# A nanobody against Lysinibacillus acyl carrier protein

The starting design is a nanobody that lays its three CDRs and part of its framework against a mostly helical face of the acyl carrier protein from Lysinibacillus. Every structure and outcome here comes from computational prediction, not from measurement.

Target: MDIREYVLTSLQEKHEIEKLENLDELNYVEEGYVDSFGLVQFVFDLEEQFNITFSDEEMMSKDFQIVGKLIQLIEDKLSNL

Starting nanobody: QVQLQESGGGLVQAGGSLRLSCAVSGITGPVGRMYWYRQAPGKQRELVAIILESEPILYADSAKGRFTISRDNTKNTVYLQMDNLKPEDTAVYYCNALIDGRHYWGQGTQVTVSS

Predicted starting complex, target first:
């Protein structure tokens, strides 16, 4: 499954995303798409889906909460496999 | 090969307690994050608790104040102490461990809480 498609579909399961503009800049935690428990579950789902791992430091970073930066991080990890 | 073995499940009366254990074997490196999940009949698997290698524990709202996750890194074992159990806690409980870039699941242990 496409990385961007998976990320956006997973976030849309709880909230409707009506704007397609500036999605890469969306902070999905600050905008209420996930809470802290939901974030842990989302990270687990990403790790299983793409067979990758995020460090604890990465998970706690602000960049992790931004859609475009998260997608880039996933892409970078897959390129290093 | 890596294996996760849960134990400590069983039948208990409401208000009672159980302690689940999950022992990891067959590893060549350190165990990372460890999780407890559960799945009740007809429901999706849900996260109960997580323990990070060096960070505090996070719990589902349904578990807060009643459940305590802990780990013994010398035994590569995670525990779930479950107190004040309720019938809605009835489920198969699974542990998961992140080891060398992969998630591994145990086979699960049944917890049944009678009213």
């Amino acid at each position: 499954m496409d990385i961007r498609e998976y990320v956006l579909t997973s976030l849309q399961e709880k909230h409707e995303i009506e704007k397609l503009e500036n999605l890469d800049e969306l902070n999905y935690v600050e905008e209420g798409y996930v809470d802290s428990f939901g974030l842990v579950q989302f990270v687990f789902d990403l790790e299983e889906q793409f067979n990758i791992t995020f460090s604890d430091e990465e998970m706690m970073s602000k960049d992790f909460q931004i859609v475009g930066k998260l997608i880039q991080l996933i892409e970078d990890k897959l390129s290093n496999l | 090969q890596v294996q996760l073995q849960e134990s400590g499940g069983g039948l208990v009366q409401a208000g009672g307690s159980l302690r689940l254990s999950c022992a990891v074997s067959g590893i060549t490196g350190p165990v990372g994050r460890m999780y407890w999940y559960r799945q009740a009949p007809g429901k999706q698997r849900e996260l109960v608790a997580i323990i990070l290698e060096s960070e505090p524990i996070l719990y589902a709202d349904s578990a807060k104040g009643r459940f305590t996750i802990s780990r013994d890194n010398t035994k590569n074992t995670v525990y779930l102490q479950m107190d004040n159990l309720k019938p809605e806690d009835t489920a198969v409980y699974y542990c998961n461990a992140l080891i060398d870039g992969r998630h591994y699941w145990g086979q699960g242990t049944q917890v049944t809480v009678s009213s």

Numbering runs sequentially along each chain rather than by an antibody scheme. The target's Phe44 is surrounded by the binder's Tyr35, Tyr37, Asn96, His103 and Trp105, while target Phe37 and Val40 form a patch covered by binder Leu47, Ile50, Leu58 and Ala60. The target's rim is acidic: its Glu47 and Asp56 pair with binder Arg33, and its Glu48 with binder Arg45.

## CDR3 and the surroundings of target Phe44

The first candidate is L52H/L98F. Leu52 in CDR2 grazes target Asp56, Met59 and Met60, and Leu98 in CDR3 rests on target Thr53. Predicted affinity is much lower than for the starting design, and the binder cannot be placed reliably. Either ring may fit poorly, but their effects cannot be separated.

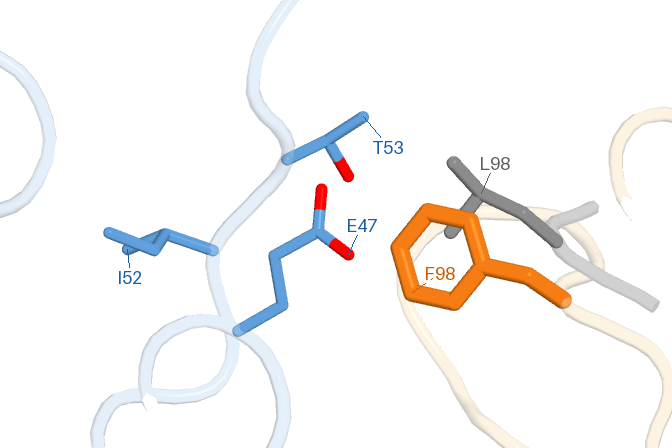
L98F beside target Glu47, Ile52 and Thr53, with the old side chain gray, the new one orange and target residues blue. In every panel, a dashed line is a polar contact in that particular model; the text follows the consensus of the predictions, so the two can differ.

Y35V/L52H/Y59S/G101D repeats the histidine swap and replaces Tyr35, which lies against target Phe44. Tyr59 only brushes target Phe37, and Gly101 the target loop from Asn51 to Thr53. The set is predicted to diminish binding sharply, leaving no dependable pose. Losing an aromatic wall beside Phe44 is one plausible cause, though L52H is common to both setbacks.

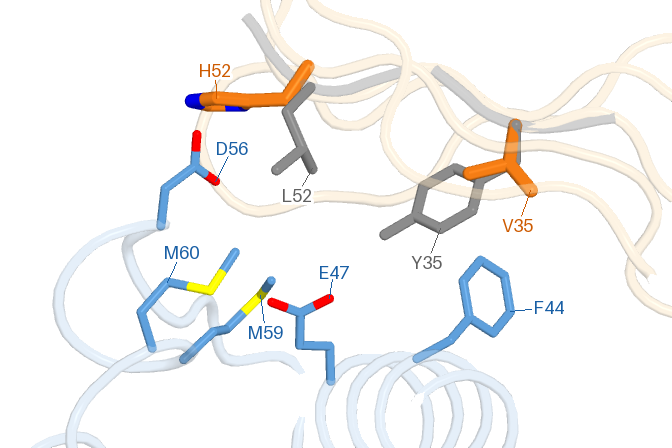
L52H and Y35V, overlaid on the earlier pose, near target Phe44, Asp56 and Met59.

H103N alters a CDR3 histidine that touches target Phe44 and Glu48 and hydrogen-bonds to Glu47. Predicted affinity is lower. The new pose is uncertain, but asparagine probably cannot supply both the ring's packing and its polar reach.

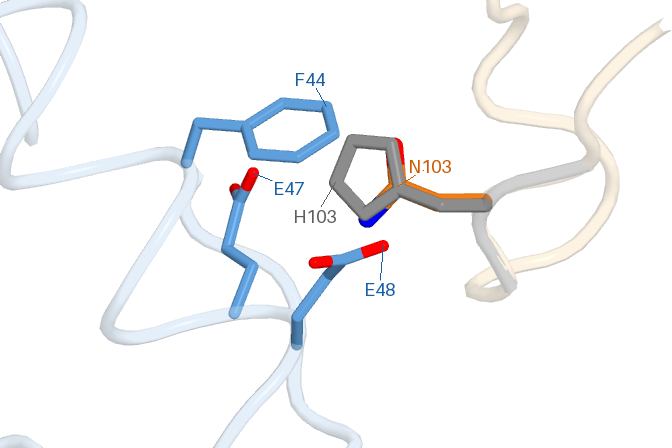
H103N, overlaid on the earlier pose, with target Phe44, Glu47 and Glu48.

L98I/G101E changes the leucine resting on target Thr53 and the glycine skimming the same loop. This pair is predicted to boost binding and becomes the current lead. Ile98 keeps the Thr53 contact and Glu101 adds a backbone hydrogen bond to that residue, although His103 stops packing against target Glu48. Replacing a flexible glycine may steady CDR3, but neither swap is tested alone.

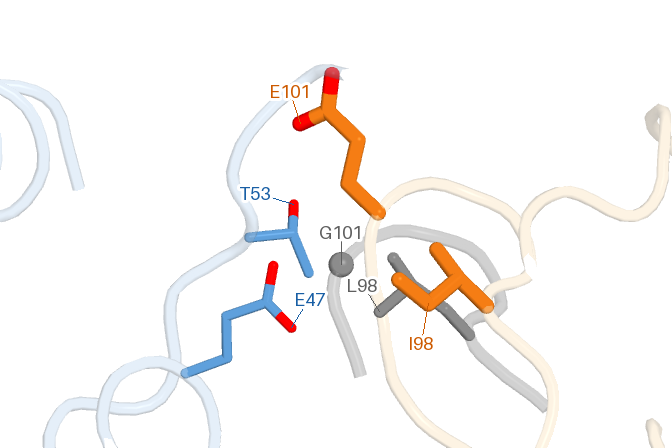
L98I and G101E next to target Glu47 and Thr53.

## The hydrophobic stretch from target Phe37 to Phe44

On this lead, Y35F/Y59D removes the hydroxyl from the tyrosine against target Phe44 and puts an acid where Tyr59 skirts target Phe37. Predicted affinity drops. Both contacts persist, so they offer no explanation; the hydroxyl may matter, or the acidic target may disfavor a negative charge here.

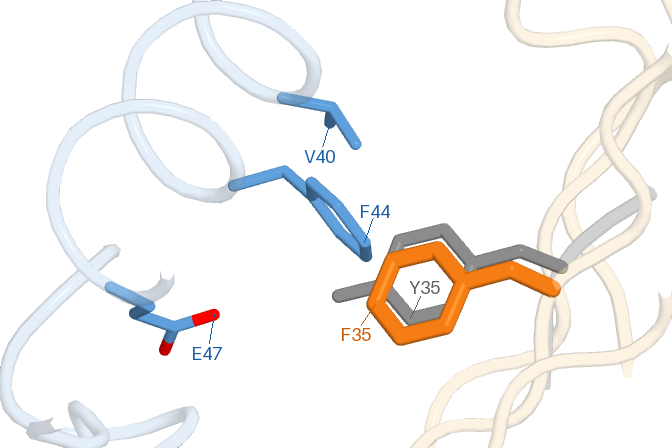
Y35F among target Val40, Phe44 and Glu47.

I50L/E55R/L58G/Y59S reworks CDR2. Ile50 sits on target Val40, while the others make only glancing contact in the current lead: Glu55 with target Met60, Leu58 with Ser36, Phe37 and Val40, and Tyr59 with Phe37. Predicted binding is essentially unchanged, and the lead stays. Leu50 still covers Val40 and the other three make no lasting contact, suggesting that their light touches contribute little.

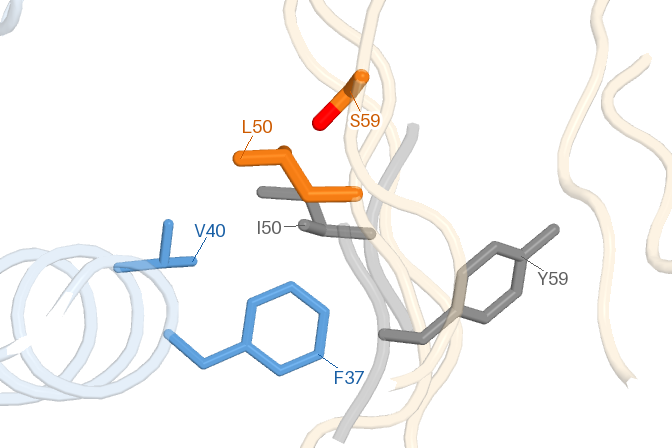
I50L and Y59S with target Phe37 and Val40.

I50L alone isolates the swap over target Val40. Again predicted affinity is about level, so Ile50 is kept. Leucine makes the same contact, as seems reasonable for an equally sized aliphatic side chain.

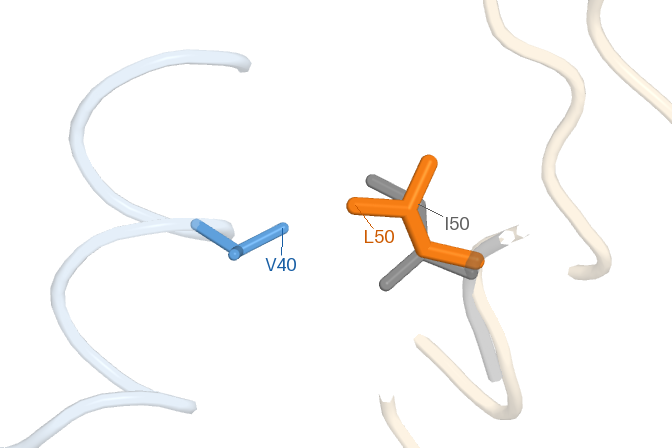
I50L beside target Val40.

In Y35N/I50M/Y59F/I98F, the outgoing residues meet target Phe44, Val40, Phe37 (faintly) and Thr53, respectively. Predicted affinity falls steeply, and no trustworthy pose emerges. A small polar residue beside Phe44 is suspect, as is the bulky Phe98, which the first candidate also carries.

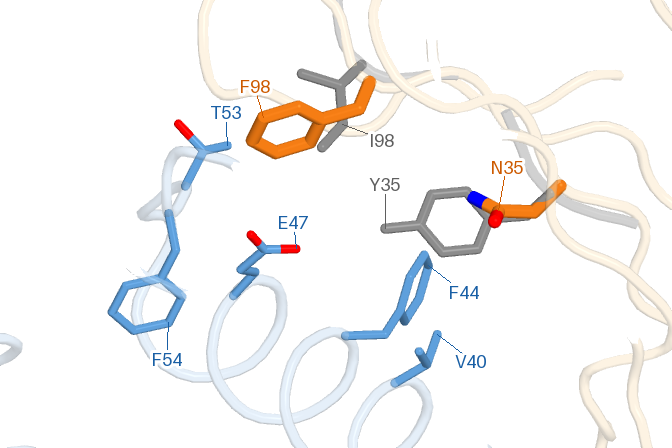
I98F and Y35N, overlaid on the earlier pose, near target Phe44, Thr53 and Phe54.

R33S/Y35F/L58W/Y59V replaces Arg33, which bridges target Glu47 and Asp56, hydrogen-bonds to the Phe54 backbone and leans on Met59. It also changes Tyr35 at target Phe44 and two residues at the fringe of target Phe37. The result is far lower predicted affinity, with the binder's placement unresolved. Serine could not span the arginine's network, which is a likely contributor among the four swaps.

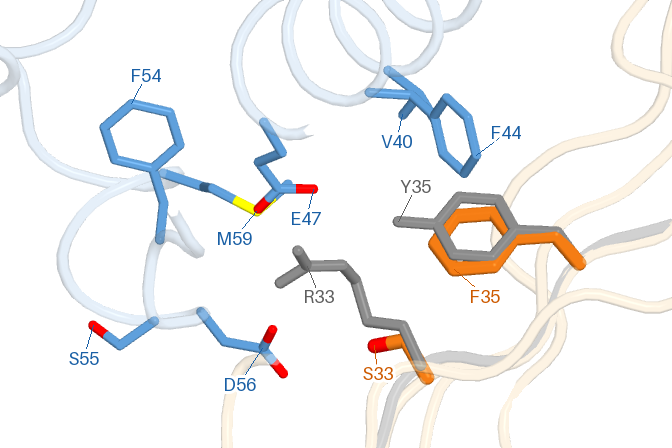
R33S and Y35F, overlaid on the earlier pose, with target Phe44, Glu47, Phe54 and Asp56.

Y35A/I50F/E53K/E101S involves all three CDRs. Tyr35 and Ile50 cover target Phe44 and Val40, Glu53 lies near the like-charged target Asp56, and Glu101 makes the backbone bond to target Thr53. Together the swaps are predicted to diminish binding greatly. With no reliable pose, the reason is conjecture: a cavity at position 35 and crowding at 50 could outweigh any relief of charge repulsion.

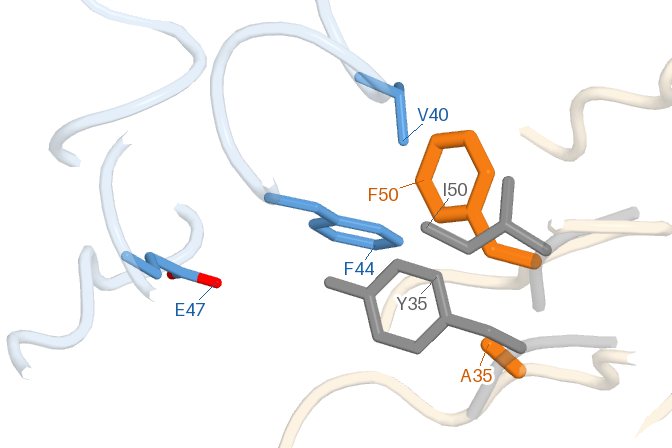
I50F and Y35A near target Val40, Phe44 and Glu47.

L58P/N96T changes the leucine loosely touching the target's Phe37 patch and the asparagine set against target Phe44. Predicted affinity is lower. Pro58 makes no stable contact, Thr96 hardly reaches Phe44, and binder Ala60 comes off Phe37. Binder Glu53 gains a backbone hydrogen bond to target Asp56, apparently too little to offset the looser packing.

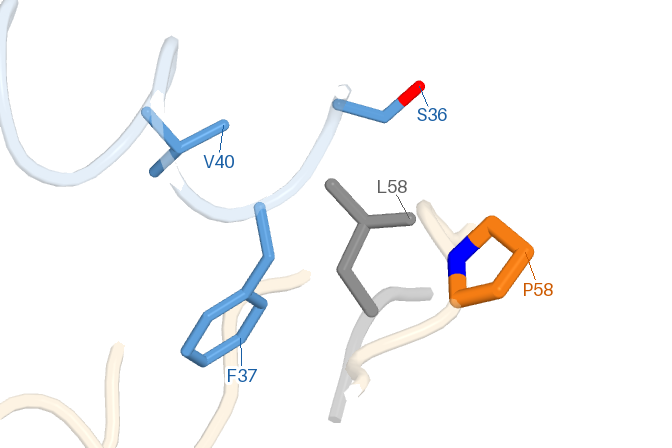
L58P with target Ser36, Phe37 and Val40.

## CDR2 and the target's acidic rim

L52F enlarges a residue that has no consistent target contact in the current lead. Predicted affinity is higher, and the swap is carried forward. Phe52 packs against target Asp56 and Met59, while binder Leu58 settles onto target Ser36 and Phe37. The ring seems to fill a gap that leucine leaves open, and methionine is a good partner for an aromatic face.

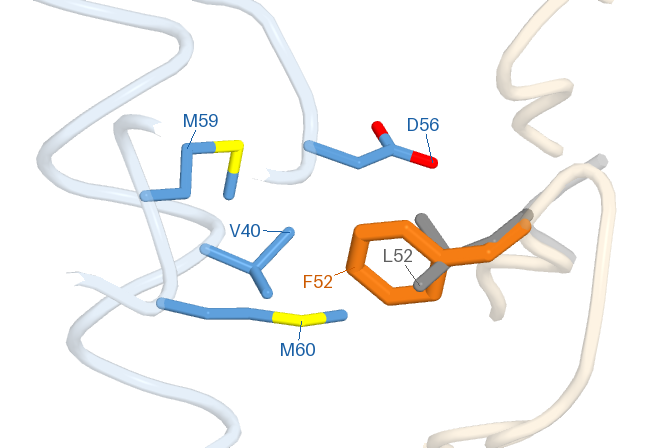
L52F beside target Asp56, Met59 and Met60.

Next comes M34T/E53R/E55G/L58D. Met34 and Glu55 have no regular partners on the target, Glu53 remains close to target Asp56, and Leu58 lies on target Ser36 and Phe37. The combination is predicted to boost binding, and all four swaps enter the lead. Arg53 forms a salt bridge with target Glu57 and a backbone hydrogen bond to Asp56, while Asp58 hydrogen-bonds to Ser36 and still touches Phe37. Thr34 and Gly55 stay out of contact. Turning repulsion into attraction is an appealing explanation, though no swap is isolated.

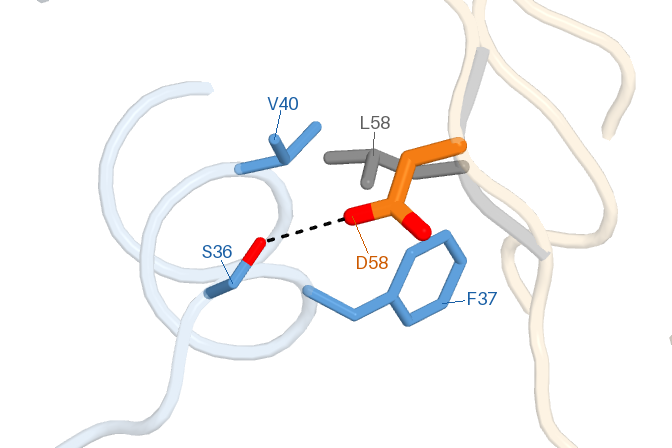
L58D with target Ser36, Phe37 and Val40.

R33H changes only the arginine that links target Glu47, Phe54, Asp56 and Met59. Predicted affinity declines. His33 retains just a hydrogen bond to Asp56. Binder Phe52 also loses target Met59 and Met60, and Arg53 its backbone bond, although Trp105 gains a hydrogen bond to target Glu48. Arginine's length and charge appear to organize this whole side of the interface.

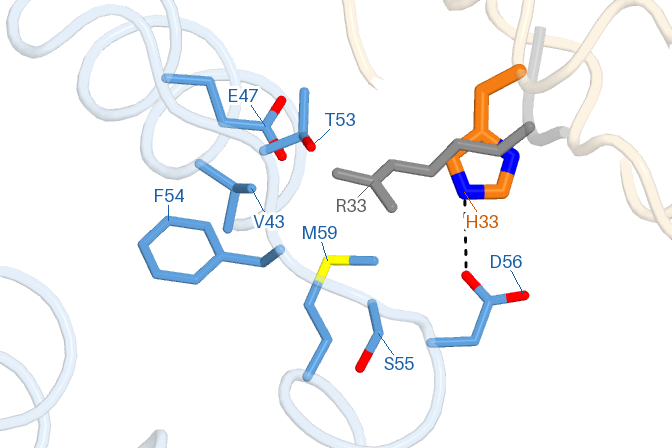
R33H among target Glu47, Phe54, Asp56 and Met59.

F52R/H103N exchanges two rings: Phe52, on target Asp56, Met59 and Met60, and His103, on target Phe44 and Glu47. Predicted affinity is far lower. Both replacements merely graze the target, and binder Arg53 loses its backbone bond to Asp56. H103N is already unfavorable alone, and a positive charge at 52 seems a poor substitute for packing, even beside an aspartate.

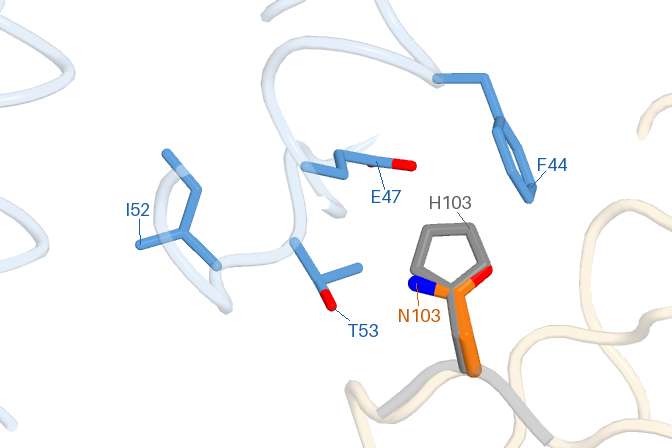
H103N near target Phe44, Glu47, Ile52 and Thr53.

## The edges of target Phe37 and Phe44

Y59L replaces the tyrosine at the margin of target Phe37. Predicted binding holds about steady, and the lead keeps Tyr59. Leucine touches Phe37 just as lightly, consistent with a peripheral position.

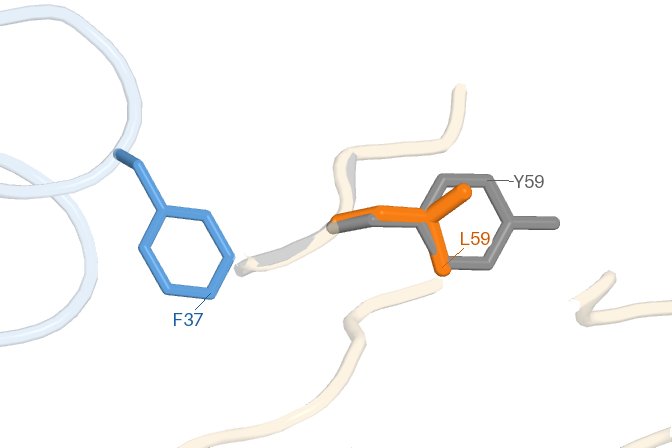
Y59L beside target Phe37.

Y59Q/N96V varies that same tyrosine along with the asparagine against target Phe44. The pair is predicted to diminish binding. Gln59 still brushes Phe37 and Val96 still meets Phe44, so the contacts do not account for it. Both valine and the earlier threonine branch at the beta carbon, which may not suit position 96, but neither appears alone.

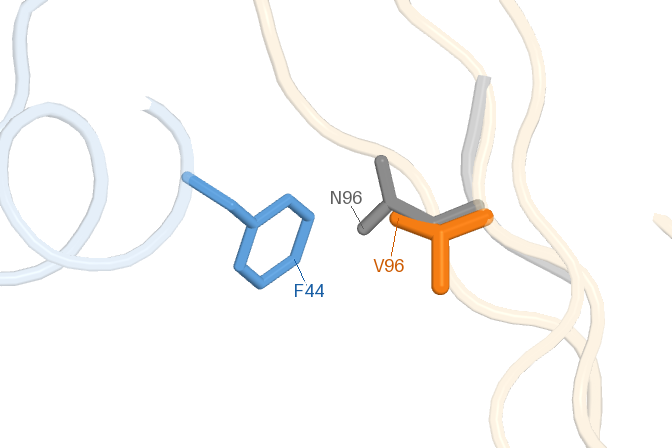
N96V beside target Phe44.

## The whole interface

The best design carries M34T/L52F/E53R/E55G/L58D/L98I/G101E. Its interface is modelled with confidence, and its predicted affinity is much higher than that of the starting design.

Final nanobody: QVQLQESGGGLVQAGGSLRLSCAVSGITGPVGRTYWYRQAPGKQRELVAIIFRSGPIDYADSAKGRFTISRDNTKNTVYLQMDNLKPEDTAVYYCNAIIDERHYWGQGTQVTVSS

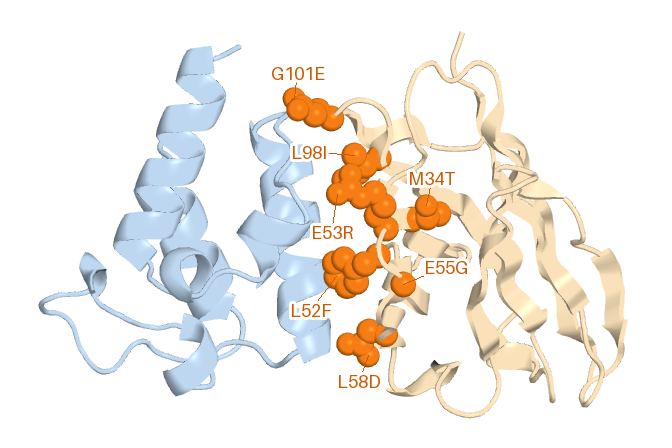
The final complex, with the target pale blue, the binder pale orange and side chains that differ from the start as orange spheres.

The predictions favor a binder that encloses target Phe44 with Tyr35, Tyr37, Asn96, His103 and Trp105, and covers target Phe37 and Val40 with Leu47, Ala60 and isoleucine or leucine at 50. At the acidic rim they favor arginines at 33, 45 and 53, alongside a phenylalanine at 52 that reaches the target's methionines. Single swaps support Arg33, Phe52 and His103 most directly. Arg53, Asp58 at target Ser36, and Ile98 and Glu101 at target Thr53 are supported only in groups, and the framework contacts are never varied.

Binder positions 55 and 59 look comparatively tolerant. The predictions argue against shortening Arg33 or His103 and, less directly, against small residues at 35, phenylalanine at 50 or 98, histidine or arginine at 52, and beta-branched residues at 96.